# Side-chain swaps in an antibody Fv against an ATP synthase delta/epsilon domain protein

The target was the ATP synthase F1 complex delta/epsilon subunit N-terminal domain-containing protein from Clostridia.

Target (residues unprefixed): MANMQLTIVTPSGLEYDGEAEFVRVRATTGDVAILPKHIDYAAALGRGRAKIVADGKPREADIDGGMLIVSQDKVEILTSNFLWTE

Starting Fv (heavy residues prefixed H: and light L:, numbered sequentially along each chain): VH: QVQLVQSGAEVKKPGSSVKVSCKASGGSFSNHAFSWVRQAPGQGLEWMGGIFPSYGTTNYAQKFQGRVTITADESTSTAYMELSSLRSEDTAVYYCARERTVPAVSGGYQSEGIDIWGQGTTVTVSS VL: QSALTQPASVSASPGQSITISCTGTSSDVGFDLSVSWYQQHPGKAPKLLIFDDRDRPSGVSHRFSGSKSGNTASLTISGLQAEDEADYYCSSYGLDKRWVFGTGTKVTVL

Predicted complex (target, then binder):
Amino acid sequence: MANMQLTIVTPSGLEYDGEAEFVRVRATTGDVAILPKHIDYAAALGRGRAKIVADGKPREADIDGGMLIVSQDKVEILTSNFLWTE
Amino acid sequence: QVQLVQSGAEVKKPGSSVKVSCKASGGSFSNHAFSWVRQAPGQGLEWMGGIFPSYGTTNYAQKFQGRVTITADESTSTAYMELSSLRSEDTAVYYCARERTVPAVSGGYQSEGIDIWGQGTTVTVSS
Amino acid sequence: QSALTQPASVSASPGQSITISCTGTSSDVGFDLSVSWYQQHPGKAPKLLIFDDRDRPSGVSHRFSGSKSGNTASLTISGLQAEDEADYYCSSYGLDKRWVFGTGTKVTVL
């Protein structure tokens, strides 16, 4: 039921803009999960597989570098290296 | 290096309770969720519930809701599972296990598997 | 409590490959997050083989591989060896932090 707002931005524009139930990304310190009702958080992104669940549907992506910015009910991923995978 | 050591085998009468301990050594206790999984003779694995010690948050399988209590003591790195109103069908090996937990930004945790298992505790319920 | 459906048994000769299926019996939200696989030899505790759908813990042979598509996950054991004879369980983990185990598959090496 609880959701967060996710945006994924590259130099080309928005790769994703919508609600998500779950986000997991590879920070430079290791994998980190973002769940609803989070606190403010920021981290540098390393190279890794990201997992996103929206409307009960999992999606995966490769991300290499960038920033994760988390506030209240919003999650922003800023990266120049983003590719949806299956 | 990480080990989970459980308390010894128990023989119990119907209607009584059992409390099994699970002591973690050689690794982090507070930043991982712990599950309890049982296996009746000749049967499959059955998840009972779990706890995330630093939050104290528990989650129970519906089948065991009201009969199982899972607790943790961070000072001794020990998890506990207590099952009450025992019946003969509760005869099983009870495992504690540490989940492969991913750190979360508030709101809880997420796990990806159950990677460290205790040796199991045989509980026999007979009249 | 629902269980994930697995074949009861699978057998093959040494060196062959086998695949064990794991299917949710309803709209199981666990498959939308992660599936894991466990090996259990008689009298022993389960051992994690695959986590997060397809990842291997350190020390697990590359002969074991996992995949997931829709409501079905699969474990493939290639180059079957005598020590692979064991029971195998899948499990799903959902956003509600609940685990559901599969019915189990006995693998016999002929």
């Amino acid at each position: 039921m609880a959701n967060m707002q996710l945006t994924i931005v590259t130099p080309s524009g928005l790769e994703y803009d919508g609600e998500a139930e779950f986000v997991r990304v590879r920070a430079t310190t290791g994998d980190v999960a973002i769940l609803p009702k989070h606190i403010d958080y920021a981290a540098a992104l390393g190279r890794g597989r990201a997992k996103i669940v929206a409307d009960g549907k999992p999606r995966e992506a490769d991300i290499d570098g960038g920033m994760l910015i988390v506030s209240q009910d919003k999650v922003e991923i800023l990266t120049s290296n983003f590719l949806w995978t299956e | 290096q990480v080990q989970l050591v459980q308390s010894g085998a128990e023989v119990k009468k119907p209607g009584s309770s059992v409390k099994v301990s699970c002591k973690a050594s050689g690794g982090s206790f507070s930043n991982h969720a712990f599950s309890w999984v049982r296996q009746a003779p000749g049967q499959g694995l059955e998840w009972m519930g779990g706890i995330f010690p630093s939050y104290g948050t528990t989650n129970y399988a519906q089948k065991f809701q009201g009969r199982v209590t899972i607790t943790a003591d961070e000072s001794t790195s020990t998890a506990y599972m207590e099952l009450s109103s025992l019946r003969s069908e509760d005869t099983a090996v009870y495992y504690c296990a540490r989940e492969r937990t991913v750190p979360a930004v508030s709101g809880g945790y997420q796990s990806e598997g159950i990677d460290i298992w205790g040796q199991g505790t045989t509980v026999t319920v007979s009249s | 409590q629902s269980a994930l459906t697995q074949p009861a048994s699978v057998s093959a000769s040494p060196g062959q490959s086998i695949t064990i299926s794991c299917t949710g019996t309803s709209s199981d939200v666990g498959f939308d997050l992660s599936v894991s696989w466990y090996q259990q030899h008689p009298g022993k505790a389960p051992k994690l083989l695959i986590f997060d759908d397809r990842d291997r813990p350190s020390g697990v042979s590359h002969r074991f591989s996992g995949s997931k598509s829709g409501n079905t996950a699969s474990l493939t054991i290639s180059g079957l060896q005598a020590e692979d004879e064991a029971d195998y369980y899948c499990s799903s983990y959902g956003l509600d932090k609940r685990w559901v185990f599969g019915t189990g598959t006995k693998v016999t090496v002929l």

All structures and changes in binding were computed, and none was measured.

## H:S106L and L:D55E

The predicted verdict on H:S106L with L:D55E was a far weaker binder than the starting design, which remained the reference. H:S106 had rested against H38, and L:D55 had formed a salt bridge with R49. The mutant could not be placed reliably on the target, leaving the cause unclear.

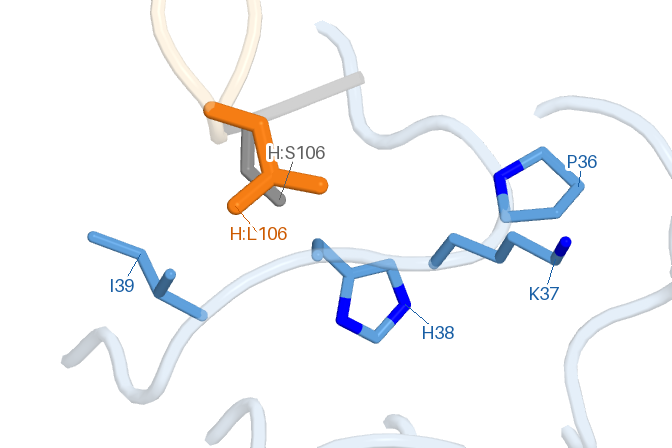
H:S106L near H38 and I39, with the old side chain gray, the new one orange and target residues blue. Only one of the repeated predictions is pictured each time, with dashes for its possible hydrogen bonds; the text goes by what most predictions agree on, which may be fewer bonds.

## L:L33W and L:L95Y

Against the reference, modelled binding of the L:L33W and L:L95Y mutant was judged far worse. Both leucines had lain against the ring of F22. Two large aromatics may have crowded that spot, but no dependable structure emerged to show it.

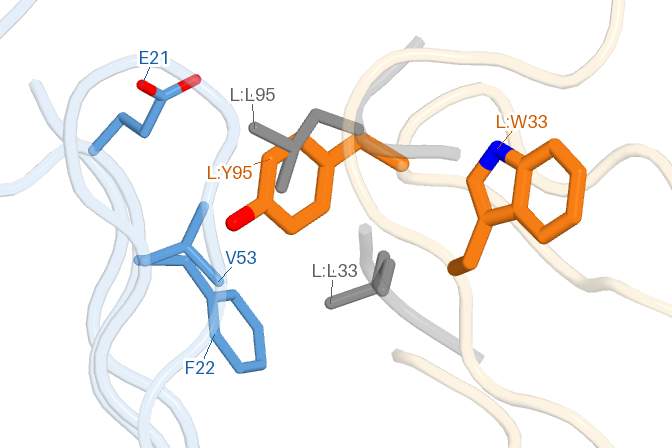
L:L33W and L:L95Y beside E21, F22 and V53.

## L:D32E and L:D55N

Swapping in L:D32E and L:D55N left the predicted stability of the complex about unchanged, and the reference stood. Either acid at L:32 only grazed V53 and P58. L:N55 gave up the salt bridge to R49, which also lost its bridge with L:D52 and its packing with L:R54. Those links seemed dispensable, unless the other swap compensated.

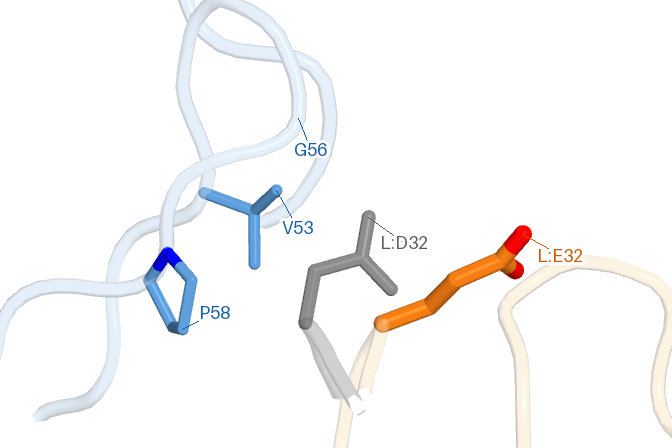
L:D32E near V53, G56 and P58.

## L:D53T and L:L95F

The takeaway for L:D53T with L:L95F was that computed binding deteriorated. Threonine dropped the salt bridge to K51, and L:D52 lost its bridge to R49. L:F95 kept F22 and added V53, while L:R54 paired with E86. The lost bridges or the extra bulk may have outweighed these gains.

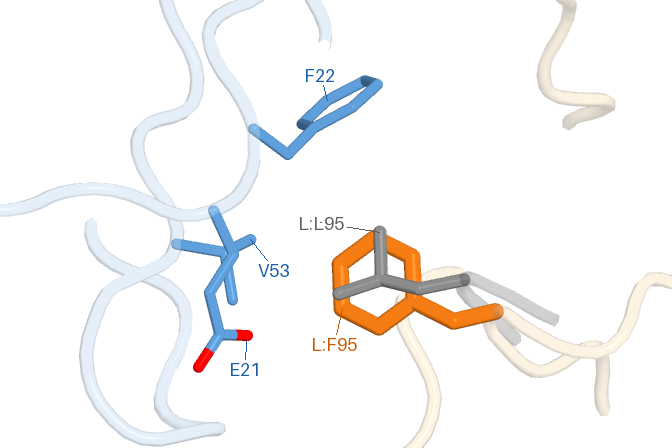
L:L95F beside E21, F22 and V53.

## H:Q110I

For H:Q110I, the predicted verdict was an improved binder, and it became the reference. In CDR-H3, glutamine had leaned on F22; isoleucine touched both F22 and L35, and H:A104 also settled against L35. A branched hydrocarbon probably suited this hydrophobic patch better than a polar amide.

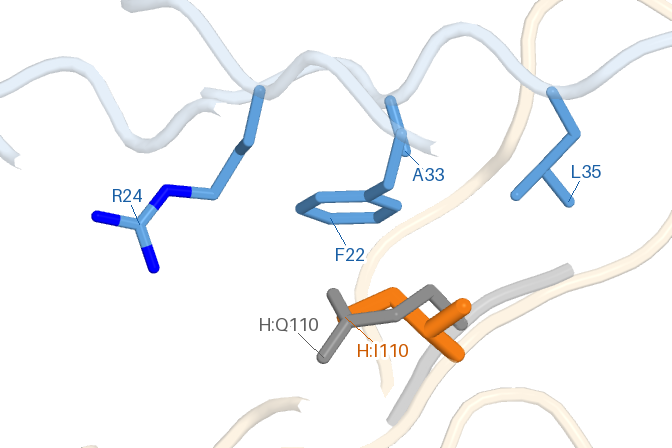
H:Q110I among F22, R24, A33 and L35.

## L:D53Q and L:L95Y

Compared with the reference, L:D53Q with L:L95Y was predicted to bind far worse. The swaps removed the charge facing K51 and enlarged the side chain lying against E21 and F22. The modelled complex was too uncertain to reveal new contacts.

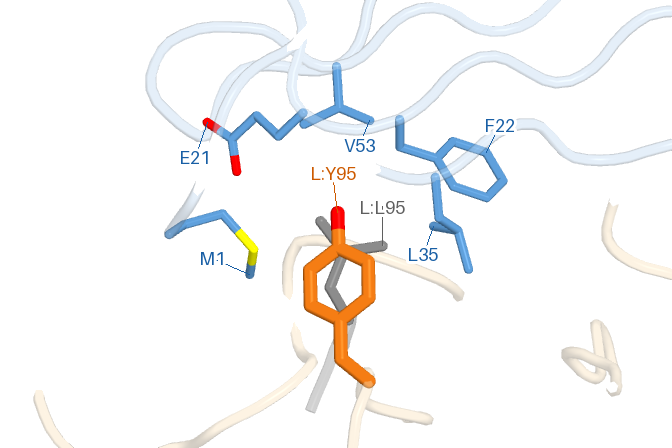
L:L95Y near E21, F22, L35 and V53.

## H:P103K and H:I110L

Together, H:P103K and H:I110L greatly destabilized the modelled complex. Proline had made a main-chain hydrogen bond with A33, on a target strand, whereas lysine hardly reached it. H:L110 retained F22 and L35. Proline's rigidity may have held CDR-H3 in position, though the pair did not isolate that effect.

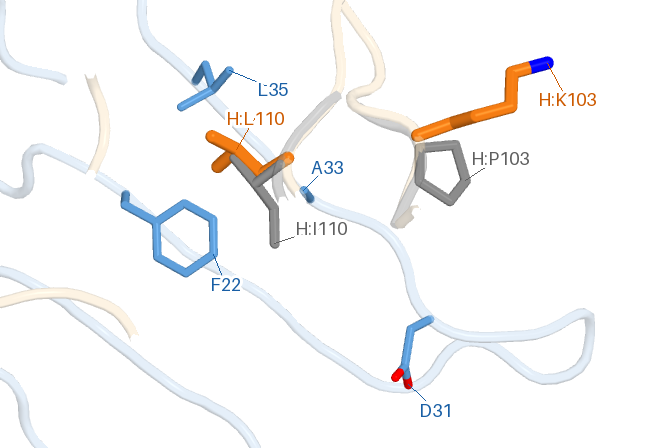
H:P103K and H:I110L with F22, D31, A33 and L35.

## L:L95W

With L:L95W alone, predicted binding deteriorated sharply. In CDR-L3, tryptophan kept E21 and F22 and added V53, but H:I110 lost L35. The large ring probably disturbed neighbouring packing, consistent with the poorer results of every mutant carrying an aromatic here. An added contact did not guarantee a better fit.

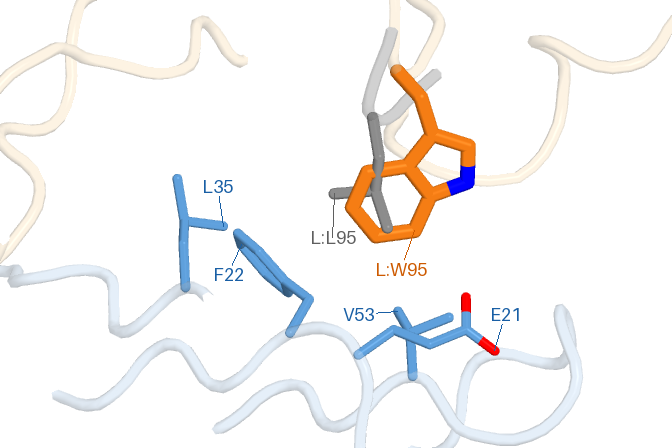
L:L95W beside E21, F22, L35 and V53.

## H:E112I and L:S27H

The computed verdict on H:E112I with L:S27H was an improved binder, and both swaps joined the reference. H:E112 had bridged to R24 but sat near the like-charged D31; isoleucine merely brushed R24. Neither residue at L:27 held a target contact. H:V105 gained I39, while H:A104 loosened from A33 and L35, and H:I110 from L35. Relief of repulsion from D31 was plausible, but neither swap was tested alone.

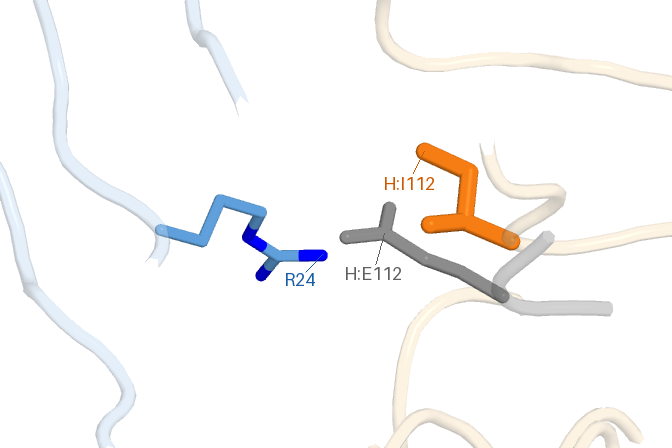
H:E112I next to R24.

## H:V102L and H:I110Y

Set against the reference, H:V102L with H:I110Y was judged far worse in predicted binding. Valine had nestled against R24, D31 and V32, while leucine only skimmed R24. Tyrosine kept F22 and A33 and hydrogen-bonded to R24, but H:V105 lost I39. One or both larger side chains may have shifted the loop.

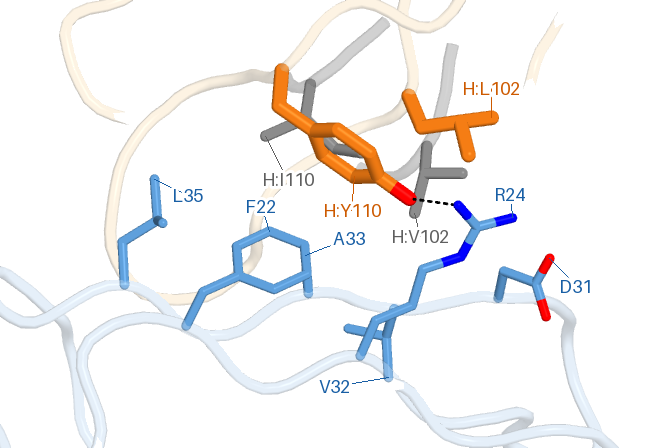
H:V102L and H:I110Y among F22, R24, D31, V32 and A33.

## L:D53W

The L:D53W swap destabilized the predicted complex. In CDR-L2, aspartate had paired with K51 despite the nearby acid E60. Tryptophan scarcely met K51, and L:L95 lost F22, although L:F31 gained G56. This single swap suggested that the position preferred a small acid to an aromatic surface.

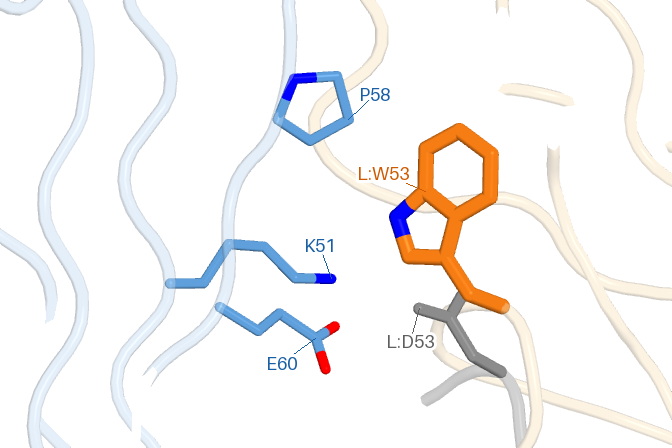
L:D53W near K51, P58 and E60.

## H:A104L and L:D52Q

The takeaway for H:A104L with L:D52Q was a decline in expected binding. Leucine turned glancing contacts with A33 and L35 into closer packing. Glutamine kept a backbone hydrogen bond to R49 and touched R24, but lost the salt bridges to both. Neutralizing an acid between two arginines seemed the likelier cost, though contacts with I39 and F22 also slipped elsewhere.

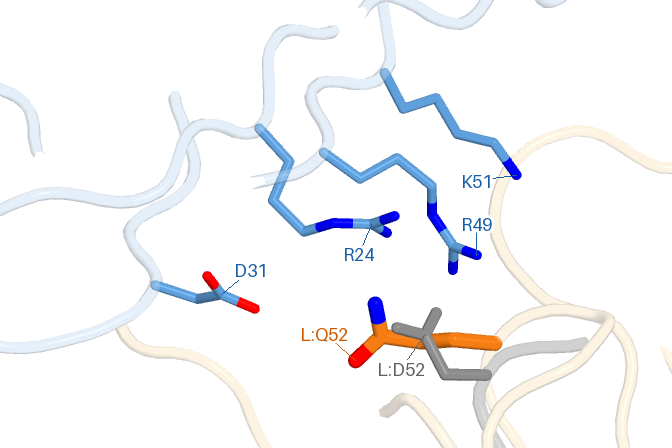
L:D52Q among R24, D31, R49 and K51.

## H:I110L

On H:I110L alone, the predicted verdict was an impaired binder. Leucine preserved the contacts with F22 and A33 and added L35, so the contacts did not explain the loss. Isoleucine's branching close to the backbone may have mattered as well as its hydrophobicity.

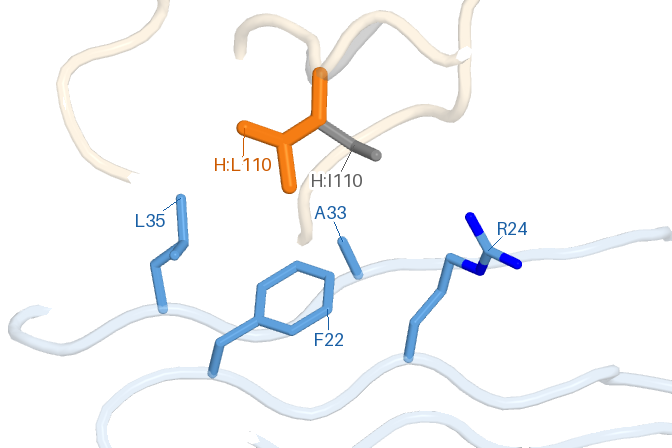
H:I110L beside F22, R24, A33 and L35.

## H:V105W and L:D55W

Relative to the reference, modelled binding of H:V105W with L:D55W was far worse. H:W105 kept the main-chain bond to A33, traded I34 for H38 and hydrogen-bonded to the I39 backbone. L:W55 lost the bridge to R49, and H:V102 came away from R24. Since a mutant with L:D55N had tolerated losing that bridge, bulk at either site seemed the better explanation.

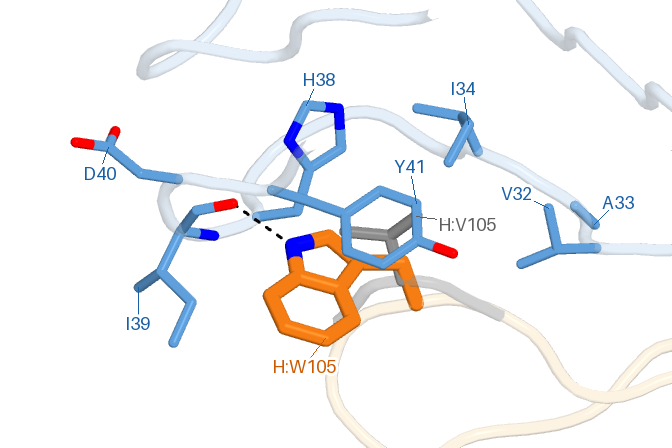
H:V105W among A33, I34, H38, I39 and Y41.

## H:P103I and L:D53M

Combining H:P103I and L:D53M strongly destabilized the computed complex. The main-chain bond from H:103 to A33 and the salt bridge from L:53 to K51 both faded to slight contacts. Hydrophobic side chains apparently could not replace these polar links, though each swap's share was unknown.

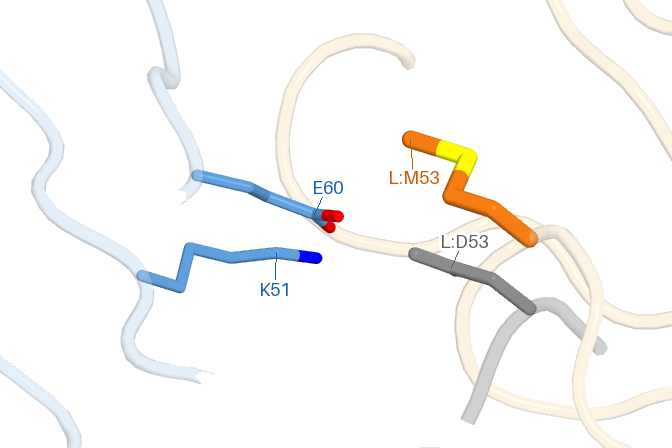
L:D53M near K51 and E60.

## H:P103L and L:L33V

For H:P103L with L:L33V, predicted binding fell steeply. As with lysine and isoleucine, leucine at H:103 lost the hydrogen bond to A33. In CDR-L1, L:V33 kept its backbone bond to K51 but no longer met F22, probably because it was too short. Either loss could have contributed.

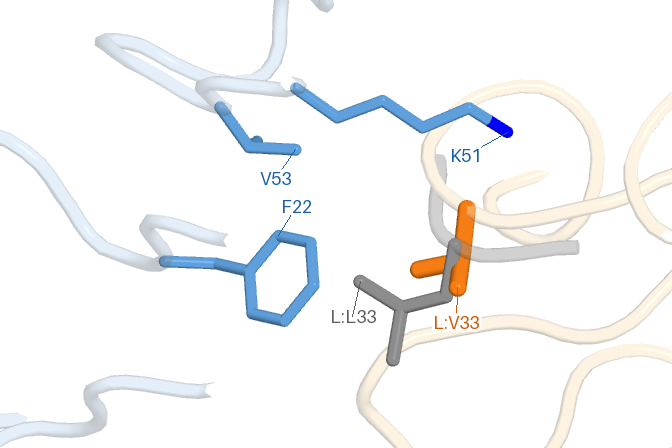
L:L33V beside F22, K51 and V53.

## H:G107D and H:G108D

The predicted verdict on H:G107D with H:G108D was an improved binder, and both swaps were kept. Neither glycine had held a target contact. H:D107 stayed free, while H:D108 lay against L35. H:A104 regained A33 and L35, and H:S106 hydrogen-bonded to the I39 backbone, although H:V105 lost I34. With no new salt bridge, the gain may have come from restricting a flexible loop.

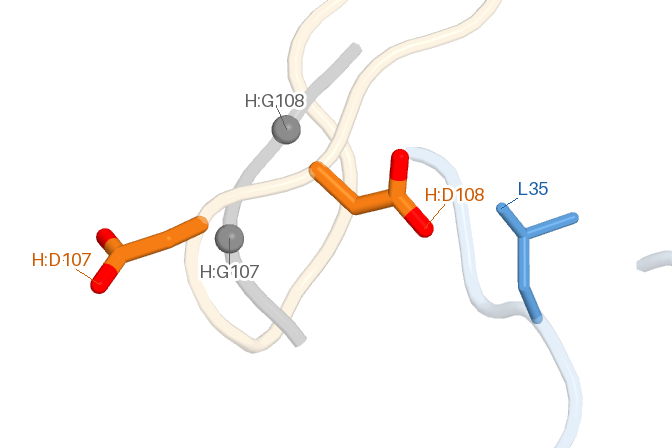
H:G107D and H:G108D near L35.

## The design with H:G107D, H:G108D, H:Q110I, H:E112I and L:S27H

The best design carried these five swaps and was predicted to bind far better than the start, with a confidently modelled interface.

Final Fv: VH: QVQLVQSGAEVKKPGSSVKVSCKASGGSFSNHAFSWVRQAPGQGLEWMGGIFPSYGTTNYAQKFQGRVTITADESTSTAYMELSSLRSEDTAVYYCARERTVPAVSDDYISIGIDIWGQGTTVTVSS VL: QSALTQPASVSASPGQSITISCTGTSHDVGFDLSVSWYQQHPGKAPKLLIFDDRDRPSGVSHRFSGSKSGNTASLTISGLQAEDEADYYCSSYGLDKRWVFGTGTKVTVL

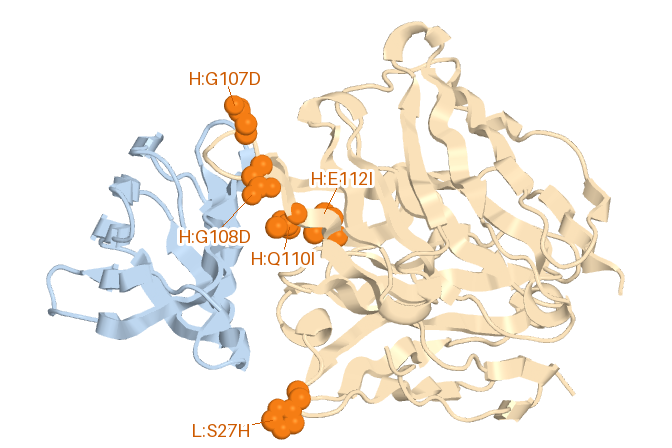
The final complex, with the target pale blue, the binder pale orange and side chains differing from the start as orange spheres.

## What this target wanted from a binder

The predictions favored a CDR-H3 lying along the target strand around A33, held by main-chain bonds from H:P103 and H:V105, with compact residues at H:102, H:104 and H:105. They preferred isoleucine at H:110, beside F22 and L35, to both glutamine and leucine. Aspartates at H:107 and H:108 were favored as a pair, as was H:I112 with L:H27.

On the light chain, they favored keeping leucines at L:33 and L:95 against F22, and acids at L:52 and L:53 facing R24, R49 and K51. The charge at L:55 appeared less important.

The clearest things to avoid were tryptophan at L:53 or L:95 and leucine at H:110, each tested alone. Paired swaps also argued against replacing H:P103, neutralizing L:D52 or crowding F22 with aromatics.